The target is the putative pre-16S rRNA nuclease from Candidatus Firestonebacteria, possibly one domain of it.

Target sequence: MSLMGIDYGDKRIGVAITDELTGSAHPLKVIQNAVGIREIKKLAEEYGNVEKFVVGMPYNLKSEVAFKAKQVLLWIDKLKKEVNIPVETWDERFSTSEAKDILINADVSRKKRKEVIDKMAACIILQSYVDAQKSGKKGF

Starting nanobody, numbered sequentially along the chain: EVQLVESGGGQVETGGSLRLSCQASGSTSSIVYMAWFRQRPGKEREFVATILIEDGVTTYGSSVKGRFTISRDNAKSTVYLQMNSLKPEDTAVYYCYARQKRRQSWGQGTQVTVSS

The predicted pose of the binder on its target:
């Protein structure tokens, strides 16, 4: 069984998946937001054995982030109606230094930096969730 | 139906370097990403590095960051792991891995031993 990590953005959505052996996060794909829910459902069907979606939640004390968090929650509500797979949110502030270190060592093409960044953000979200589960922490 | 064959393992002193290779054969056009994992003595298998076939995006485990580099031969279904600044704790069996959407394939592994 695998987890699928999601970095929601206004224009693009980054997707990552865990391997079934170690539970380590791997980057997968960037999806255009306009068709995001349809494509997420298709990916889950194609990969099979996806037991949960982990969606990153922006957080800080500023009202601007509250608006974006609200948009993510609305999108999650739509996703839940389309898939029969649990969806959990994960506060992006719970990222560990280990997850951030993944991005620092990435070998990225300059032509596709934004898409690469989105894939890697999804990977960081998913890896920080997995790391917290091993230590007994839970995201809210 | 992907077969993976690793090579390049061996014994090296602390601070040394090794380069591992993994050649994929069979239905290689459907591979989404390739990766290296390792199993250190008495430990569970752990993630080392990933390369996404489509665009070459790479990720690394925190314990090998800055010391190991995964790369791919553009003309072949071959990935490499360049291991620099090796430490005794890098001693492990290193496994090549390939992900096709529903299928996962593993190599037989190659031993790397780093002496003090």
């Amino acid at each position: 069984m695998s987890l699928m990590g999601i970095d929601y953005g206004d224009k693009r959505i980054g997707v990552a998946i865990t391997d079934e052996l170690t539970g380590s996060a791997h980057p997968l794909k960037v999806i255009q937001n306009a068709v995001g829910i349809r494509e997420i459902k298709k990916l889950a069907e194609e990969y099979g054995n996806v037991e949960k979606f982990v969606v990153g939640m922006p957080y800080n004390l500023k009202s601007e982030v509250a608006f974006k968090a609200k948009q993510v929650l609305l999108w999650i509500d739509k996703l839940k109606k389309e898939v029969n797979i649990p969806v959990e949110t994960w506060d992006e502030r719970f990222s560990t230094s280990e997850a951030k270190d993944i991005l620092i060592n990435a070998d990225v093409s300059r032509k596709k930096r934004k898409e690469v960044i989105d894939k890697m953000a999804a990977c960081i979200i998913l890896q920080s969730y997995v790391d917290a589960q091993k230590s007994g922490k839970k995201g809210f | 139906e992907v077969q993976l064959v690793e090579s390049g393992g061996g014994q090296v002193e602390t601070g040394g370097s090794l380069r591992l290779s993994c050649q994929a054969s069979g239905s290689t056009s459907s591979i989404v990403y390739m990766a290296w994992f390792r199993q250190r003595p008495g430990k569970e298998r752990e993630f080392v590095a990933t390369i996404l076939i489509e665009d070459g995006v790479t990720t690394y485990g925190s314990s090998v960051k800055g010391r190991f580099t995964i790369s791919r031969d553009n003309a072949k279904s071959t990935v490499y792991l360049q291991m620099n600044s090796l430490k005794p704790e890098d001693t492990a069996v290193y496994y090549c891995y390939a992900r096709q959407k529903r299928r996962q394939s593993w190599g037989q592994g190659t031993q790397v031993t780093v002496s003090s």

The structures and outcomes below all come from computation; no binding or structural experiment has checked them.

### Step 1: positions 55 and 56

The first step placed glutamine in place of Asp55 and threonine in place of Gly56, both in CDR2 of the binder. The pair was disfavored by the calculation, so the starting design remained the baseline. Asp55 had formed a salt bridge with the target's Lys119. Gln55 still reached that lysine, but through a hydrogen bond. Position 56 had no steady target contact with either residue. A likely reason for the decline is that neutral glutamine gave up the charge attraction to Lys119, although this step alone could not separate the two substitutions.

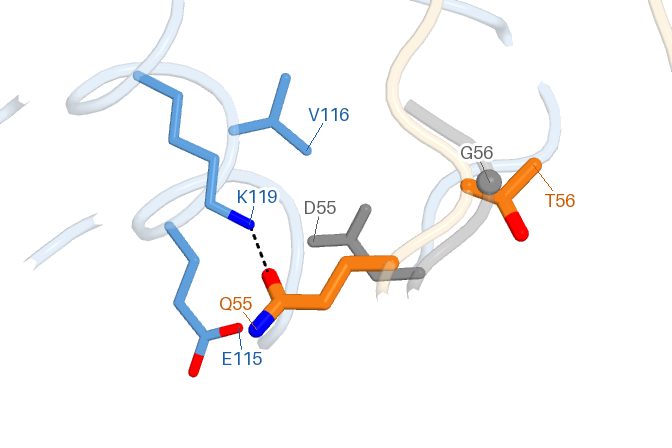
Asp55 to glutamine and Gly56 to threonine, near target residues Glu115, Val116 and Lys119; the old side chains are gray, the new ones orange and the target's residues blue. Dashes in these pictures mark polar contacts in a single prediction; the text counts only contacts that most of the models share.

### Step 2: position 33

This step placed isoleucine in place of Tyr33 in CDR1. The substitution was predicted to strengthen binding, and Ile33 was carried into the baseline. Both side chains lay against the target's His26. Elsewhere, the binder's Tyr97 came to rest on Asp19, and Arg99 exchanged its contact with Tyr47 for a hydrogen bond to Ser2 and packing on Ile17. The contact between the binder's Tyr60 and Asn105 disappeared. Isoleucine has no polar hydroxyl, which may suit this spot better, but the shifts elsewhere could have contributed as well.

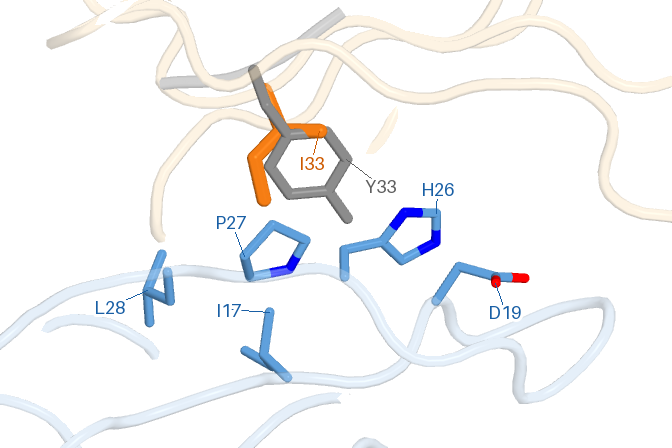
Tyr33 to isoleucine, near target residues Ile17, Asp19, His26, Pro27 and Leu28.

### Step 3: positions 50 and 104

Here asparagine stood in place of Thr50 in CDR2, and glutamic acid in place of Gln104 in CDR3. Together they were superior by the score, and both joined the baseline. Asn50 kept the hydrogen bond to the target's His26 but not the packing against it. Glu104 kept its side chain's hydrogen bond to the backbone of Glu20 and its packing there, and added contact with Asp19. It also brought a negative charge close to Glu20, which would normally count against it. The contacts therefore do not clearly explain the gain, nor show which substitution supplied it.

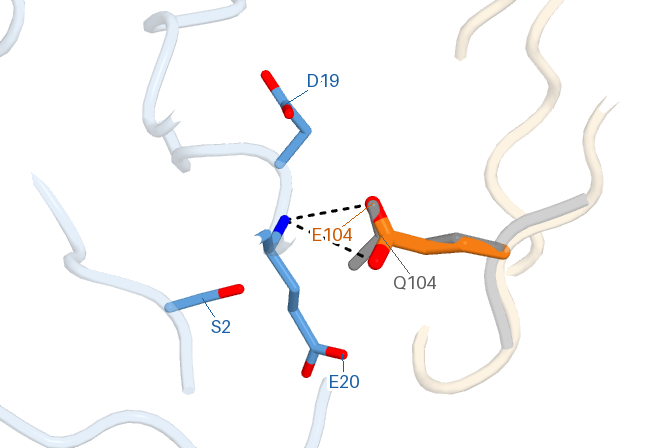
Gln104 to glutamic acid, near target residues Ser2, Asp19 and Glu20.

### Step 4: position 28

Valine was placed in place of Thr28 in CDR1. By the score, the result was level with the baseline, which stayed as it was, with Thr28. Neither threonine nor valine made a steady contact with the target. The substitution was predicted to be harmless, plausibly because this side chain lay away from the interface.

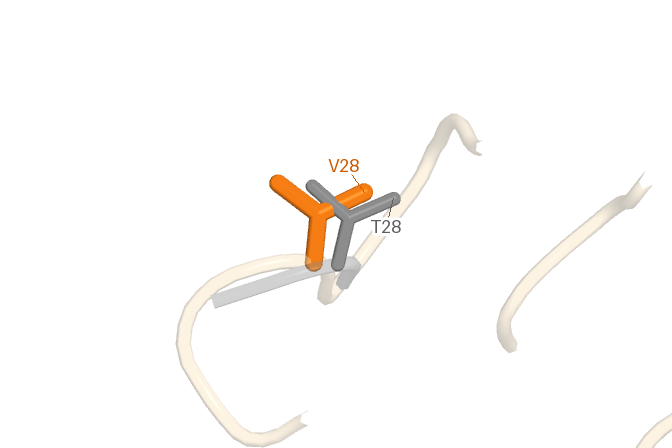
Thr28 to valine, with no target residue close enough to be drawn.

### Step 5: positions 33 and 57

This step combined arginine in place of Ile33 in CDR1 with proline in place of Val57 in CDR2. The pair was strongly disfavored by the calculation, and the baseline was kept. Ile33 had packed on the target's His26, and Val57 on Val116. The model could not place the altered binder reliably, so the contacts of the new residues cannot be read. Putting a charged side chain where a nonpolar one had packed may have contributed, but the step does not divide the blame between Arg33 and Pro57.

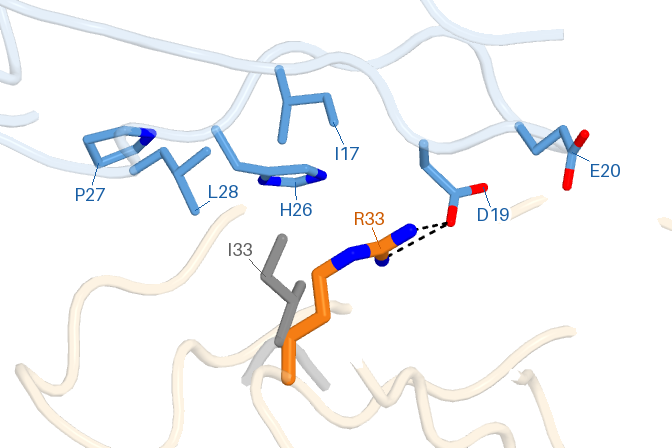
Ile33 to arginine, near target residues Ile17, Asp19, Glu20, His26, Pro27 and Leu28.

### Step 6: positions 33 and 101

Aspartic acid in place of Ile33 was paired with leucine in place of Lys101 in CDR3. By the score, this combination was far inferior to the baseline, which did not change. Ile33 had rested on the target's His26, while Lys101 had lain along Glu46 and Tyr47. No trustworthy arrangement emerged for the new pair. One plausible factor is that leucine lacks the positive charge that suits a neighbor such as Glu46. Asp33 changed at the same time, however, so neither loss can be assigned.

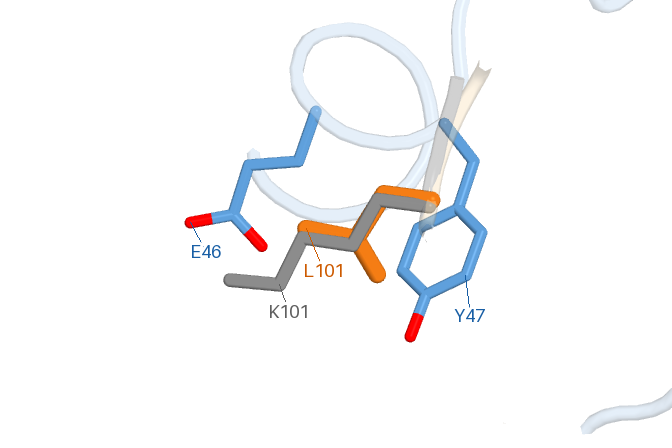
Lys101 to leucine, with the variant laid onto the earlier design's pose near target residues Glu46 and Tyr47.

### Step 7: positions 50 and 54

Isoleucine in place of Asn50 came with histidine in place of Glu54, both in CDR2. The two were predicted to weaken binding severely, and the baseline was retained. Asn50 had made a hydrogen bond to the target's His26, and Glu54 a salt bridge with Lys119. The binding arrangement became uncertain, leaving no dependable view of the replacements. Isoleucine's side chain cannot form a hydrogen bond, which may have mattered at position 50, but the effect of His54 was not isolated.

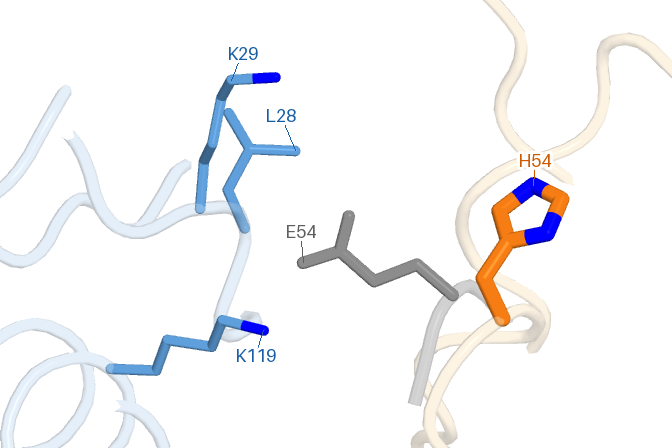
Glu54 to histidine, with the variant laid onto the earlier design's pose near target residues Leu28, Lys29 and Lys119.

### Step 8: positions 28 and 33

Valine in place of Thr28 returned, this time with phenylalanine in place of Ile33. The pair was favored by the calculation, and both residues entered the baseline. Val28 still had no steady target contact. Phe33 kept the packing on the target's His26 and extended it to Ile17 and Leu28. Arg99 returned to Tyr47, giving up Ser2 and Ile17, while Arg102 gained contacts with Glu46 and lost one with Gly48. Since Val28 alone had made no difference in step 4, the gain probably came mainly from Phe33, whose larger nonpolar ring covered more of the target.

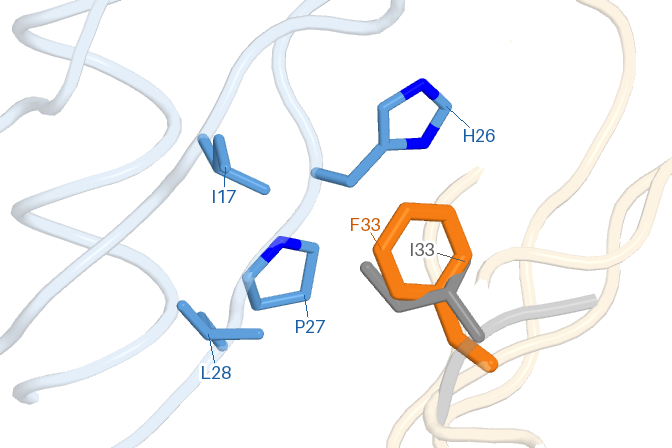
Ile33 to phenylalanine, near target residues Ile17, His26, Pro27 and Leu28.

### Step 9: position 99

Aspartic acid was placed in place of Arg99 in CDR3. This single substitution was predicted to be harmful, and Arg99 stayed in the baseline. Arginine's side chain had formed a hydrogen bond to the backbone of the target's Thr18 while packing on Tyr47. Asp99 kept the packing and gained a hydrogen bond to Tyr47, but lost the link to Thr18. Contacts from Phe33 to Ile17, and from Arg102 to Tyr47 and the backbone of Glu46, also vanished. Aspartic acid's shorter side chain probably could not span the same area.

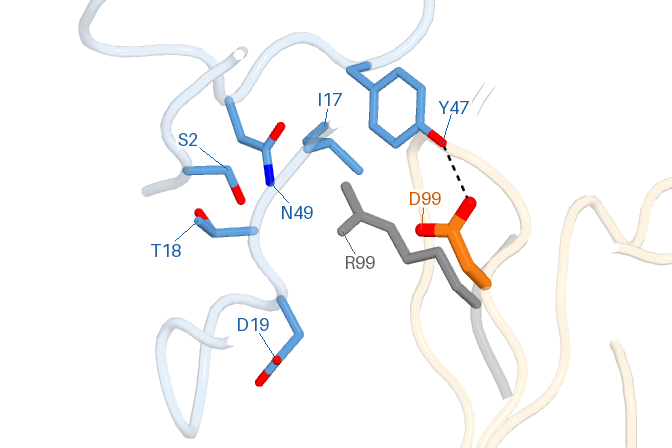
Arg99 to aspartic acid, near target residues Ser2, Ile17, Thr18, Asp19, Tyr47 and Asn49.

### Step 10: position 55

Asparagine was placed in place of Asp55 in CDR2. The calculation strongly disfavored it, so Asp55 was kept. The aspartic acid had held a salt bridge with the target's Lys119; with asparagine, no binding arrangement could be trusted. The two side chains are similar in size, so the missing negative charge is the likeliest reason. This result, from a single substitution, also supports the reading of Gln55 in step 1.

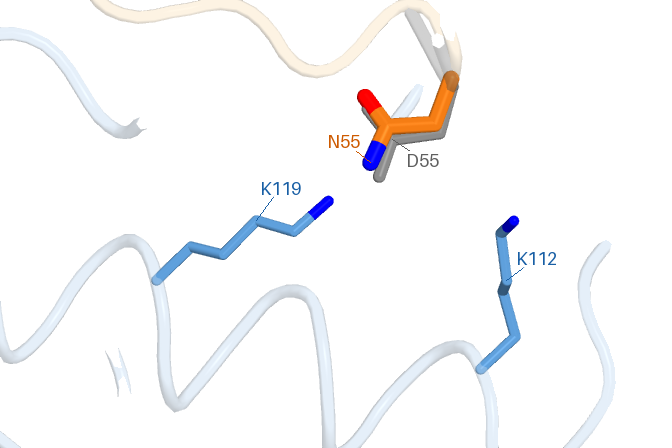
Asp55 to asparagine, with the variant laid onto the earlier design's pose near target residues Lys112 and Lys119.

### Step 11: position 97

Methionine was placed in place of Tyr97 in CDR3. It scored about the same as the baseline, which kept its tyrosine. Tyr97 had packed on the target's Asp19, whereas Met97 only grazed it. Phe33 lost contact with Ile17 and Phe37 lost contact with His26, while the binder's Ser62 gained a contact with Glu98. The substitution was predicted to be harmless overall, suggesting that the tyrosine's contact with Asp19 contributed little.

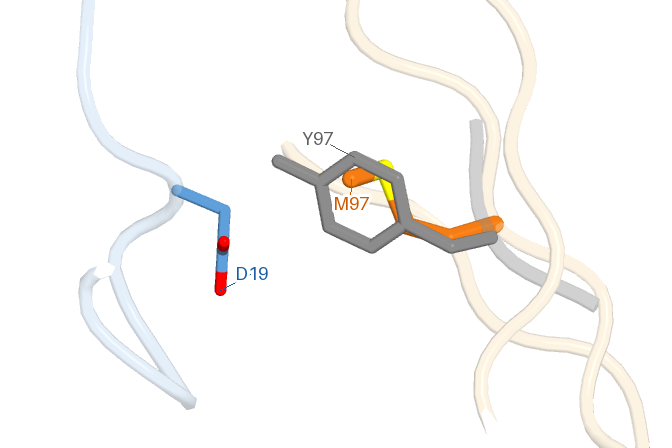
Tyr97 to methionine, near target residue Asp19.

### Step 12: position 33

Valine was placed in place of Phe33 in CDR1. It was predicted to weaken binding by a large margin, and Phe33 remained in the baseline. The phenylalanine had packed on the target's Ile17, His26 and Leu28. With valine, the model gave no dependable placement. Valine is nonpolar too, so its much smaller size is the probable problem: it leaves less surface to cover those three residues.

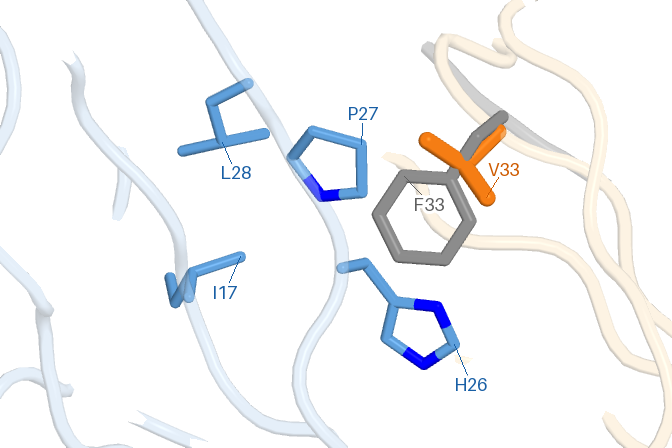
Phe33 to valine, near target residues Ile17, His26, Pro27 and Leu28.

### Step 13: positions 57 and 104

Tyrosine in place of Val57 was combined with lysine in place of Glu104. The pair was far inferior by the score, and the baseline stood. Val57 had packed on the target's Val116. Glu104 had made a side-chain hydrogen bond to the backbone of Glu20 and packed there, despite lying near the like charges of Asp19 and Glu20. The new pose was too uncertain to interpret. Tyrosine's bulk may have fitted poorly at position 57, but Lys104 could equally have caused the loss.

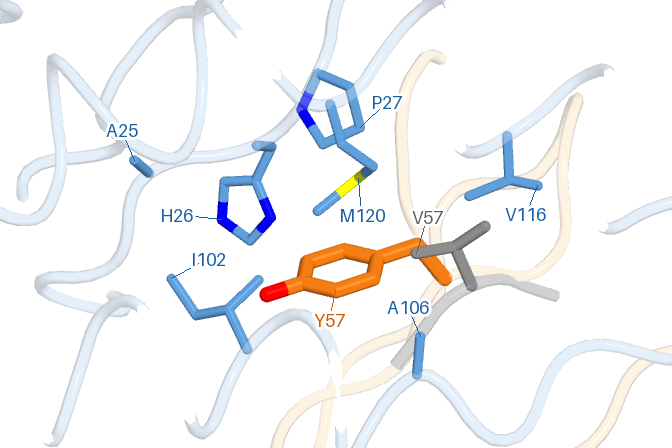
Val57 to tyrosine, near target residues Ala25, His26, Pro27, Ile102, Ala106, Val116 and Met120.

### Step 14: positions 28 and 50

Threonine was placed in place of both Val28 and Asn50, restoring the starting residues at these positions. The calculation found no meaningful difference, and the baseline kept Val28 and Asn50. Position 28 again lacked a steady target contact. Thr50, like Asn50, both packed on the target's His26 and formed a hydrogen bond to it, while Val57 gained a contact with Pro27. The shared ability of threonine and asparagine to form hydrogen bonds probably explains why either was tolerated.

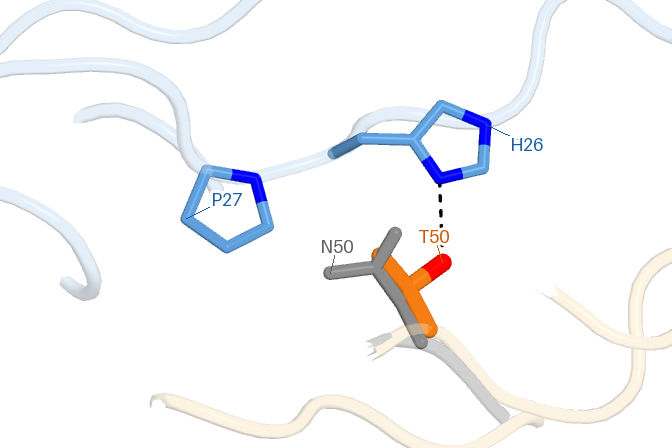
Asn50 to threonine, near target residues His26 and Pro27.

### Step 15: positions 102 and 104

Asparagine in place of Arg102 was joined by arginine in place of Glu104, both in CDR3. They were predicted to be severely harmful together, and neither was carried forward. Arg102's side chain had formed hydrogen bonds to the backbone of the target's Glu45 and Glu46 and packed on Glu46 and Tyr47; Asn102 made only a slight contact with Glu46. Arg104 gained a salt bridge with Asp19 and packed on Glu20 and Leu21, yet this did not rescue the score. The shorter Asn102 probably gave up too much contact, although the two effects were not separated.

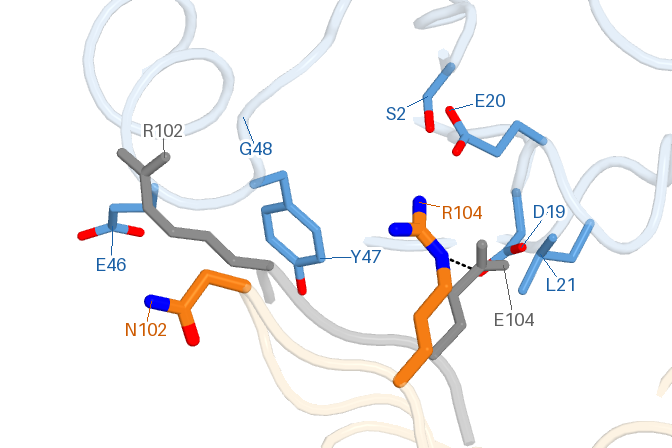
Arg102 to asparagine and Glu104 to arginine, near target residues Ser2, Asp19, Glu20, Leu21, Glu46, Tyr47 and Gly48.

### The final design

The best design overall was the baseline set in step 8. It carried Val28, Phe33, Asn50 and Glu104, and the calculation strongly favored it over the starting nanobody.

Final sequence: EVQLVESGGGQVETGGSLRLSCQASGSVSSIVFMAWFRQRPGKEREFVANILIEDGVTTYGSSVKGRFTISRDNAKSTVYLQMNSLKPEDTAVYYCYARQKRRESWGQGTQVTVSS

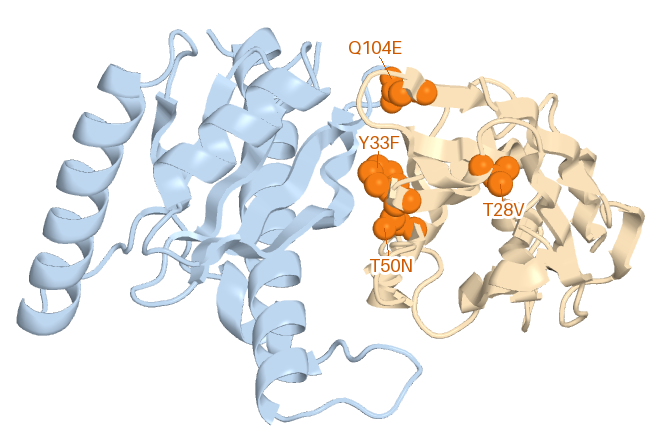
The whole final complex, with the target in pale blue, the binder in pale orange and the side chains that differ from the start as orange spheres.

### What this target wants from a binder

At position 33, the predictions favor a large, nonpolar aromatic side chain against Ile17, His26 and Leu28 of the target. Phenylalanine did best, isoleucine improved on tyrosine, and valine was much worse than phenylalanine. Arginine and aspartic acid appeared only in failed pairs, so they are best avoided, with some doubt.

Position 55 needs a negative charge facing Lys119: asparagine failed alone, and glutamine fared worse alongside Thr56. Position 50 suits a small polar residue that can form a hydrogen bond to His26, either asparagine or threonine. Isoleucine there failed, but only together with His54.

In CDR3, the predictions favor keeping Arg99, which outperformed aspartic acid directly. Arg102 and Lys101 also appear worth keeping for their contacts around Glu45, Glu46 and Tyr47, though their replacements were tested only in pairs. Glutamic acid is the favored choice at 104, despite the acidic neighbors Asp19 and Glu20. Lysine and arginine there belonged to failed pairs, so charge matching alone is a poor guide at this position.

Val57 is a cautious keep, since proline and tyrosine were each tried only in losing pairs. Positions 28 and 97 offer more freedom: threonine and valine were equivalent at the first, tyrosine and methionine at the second.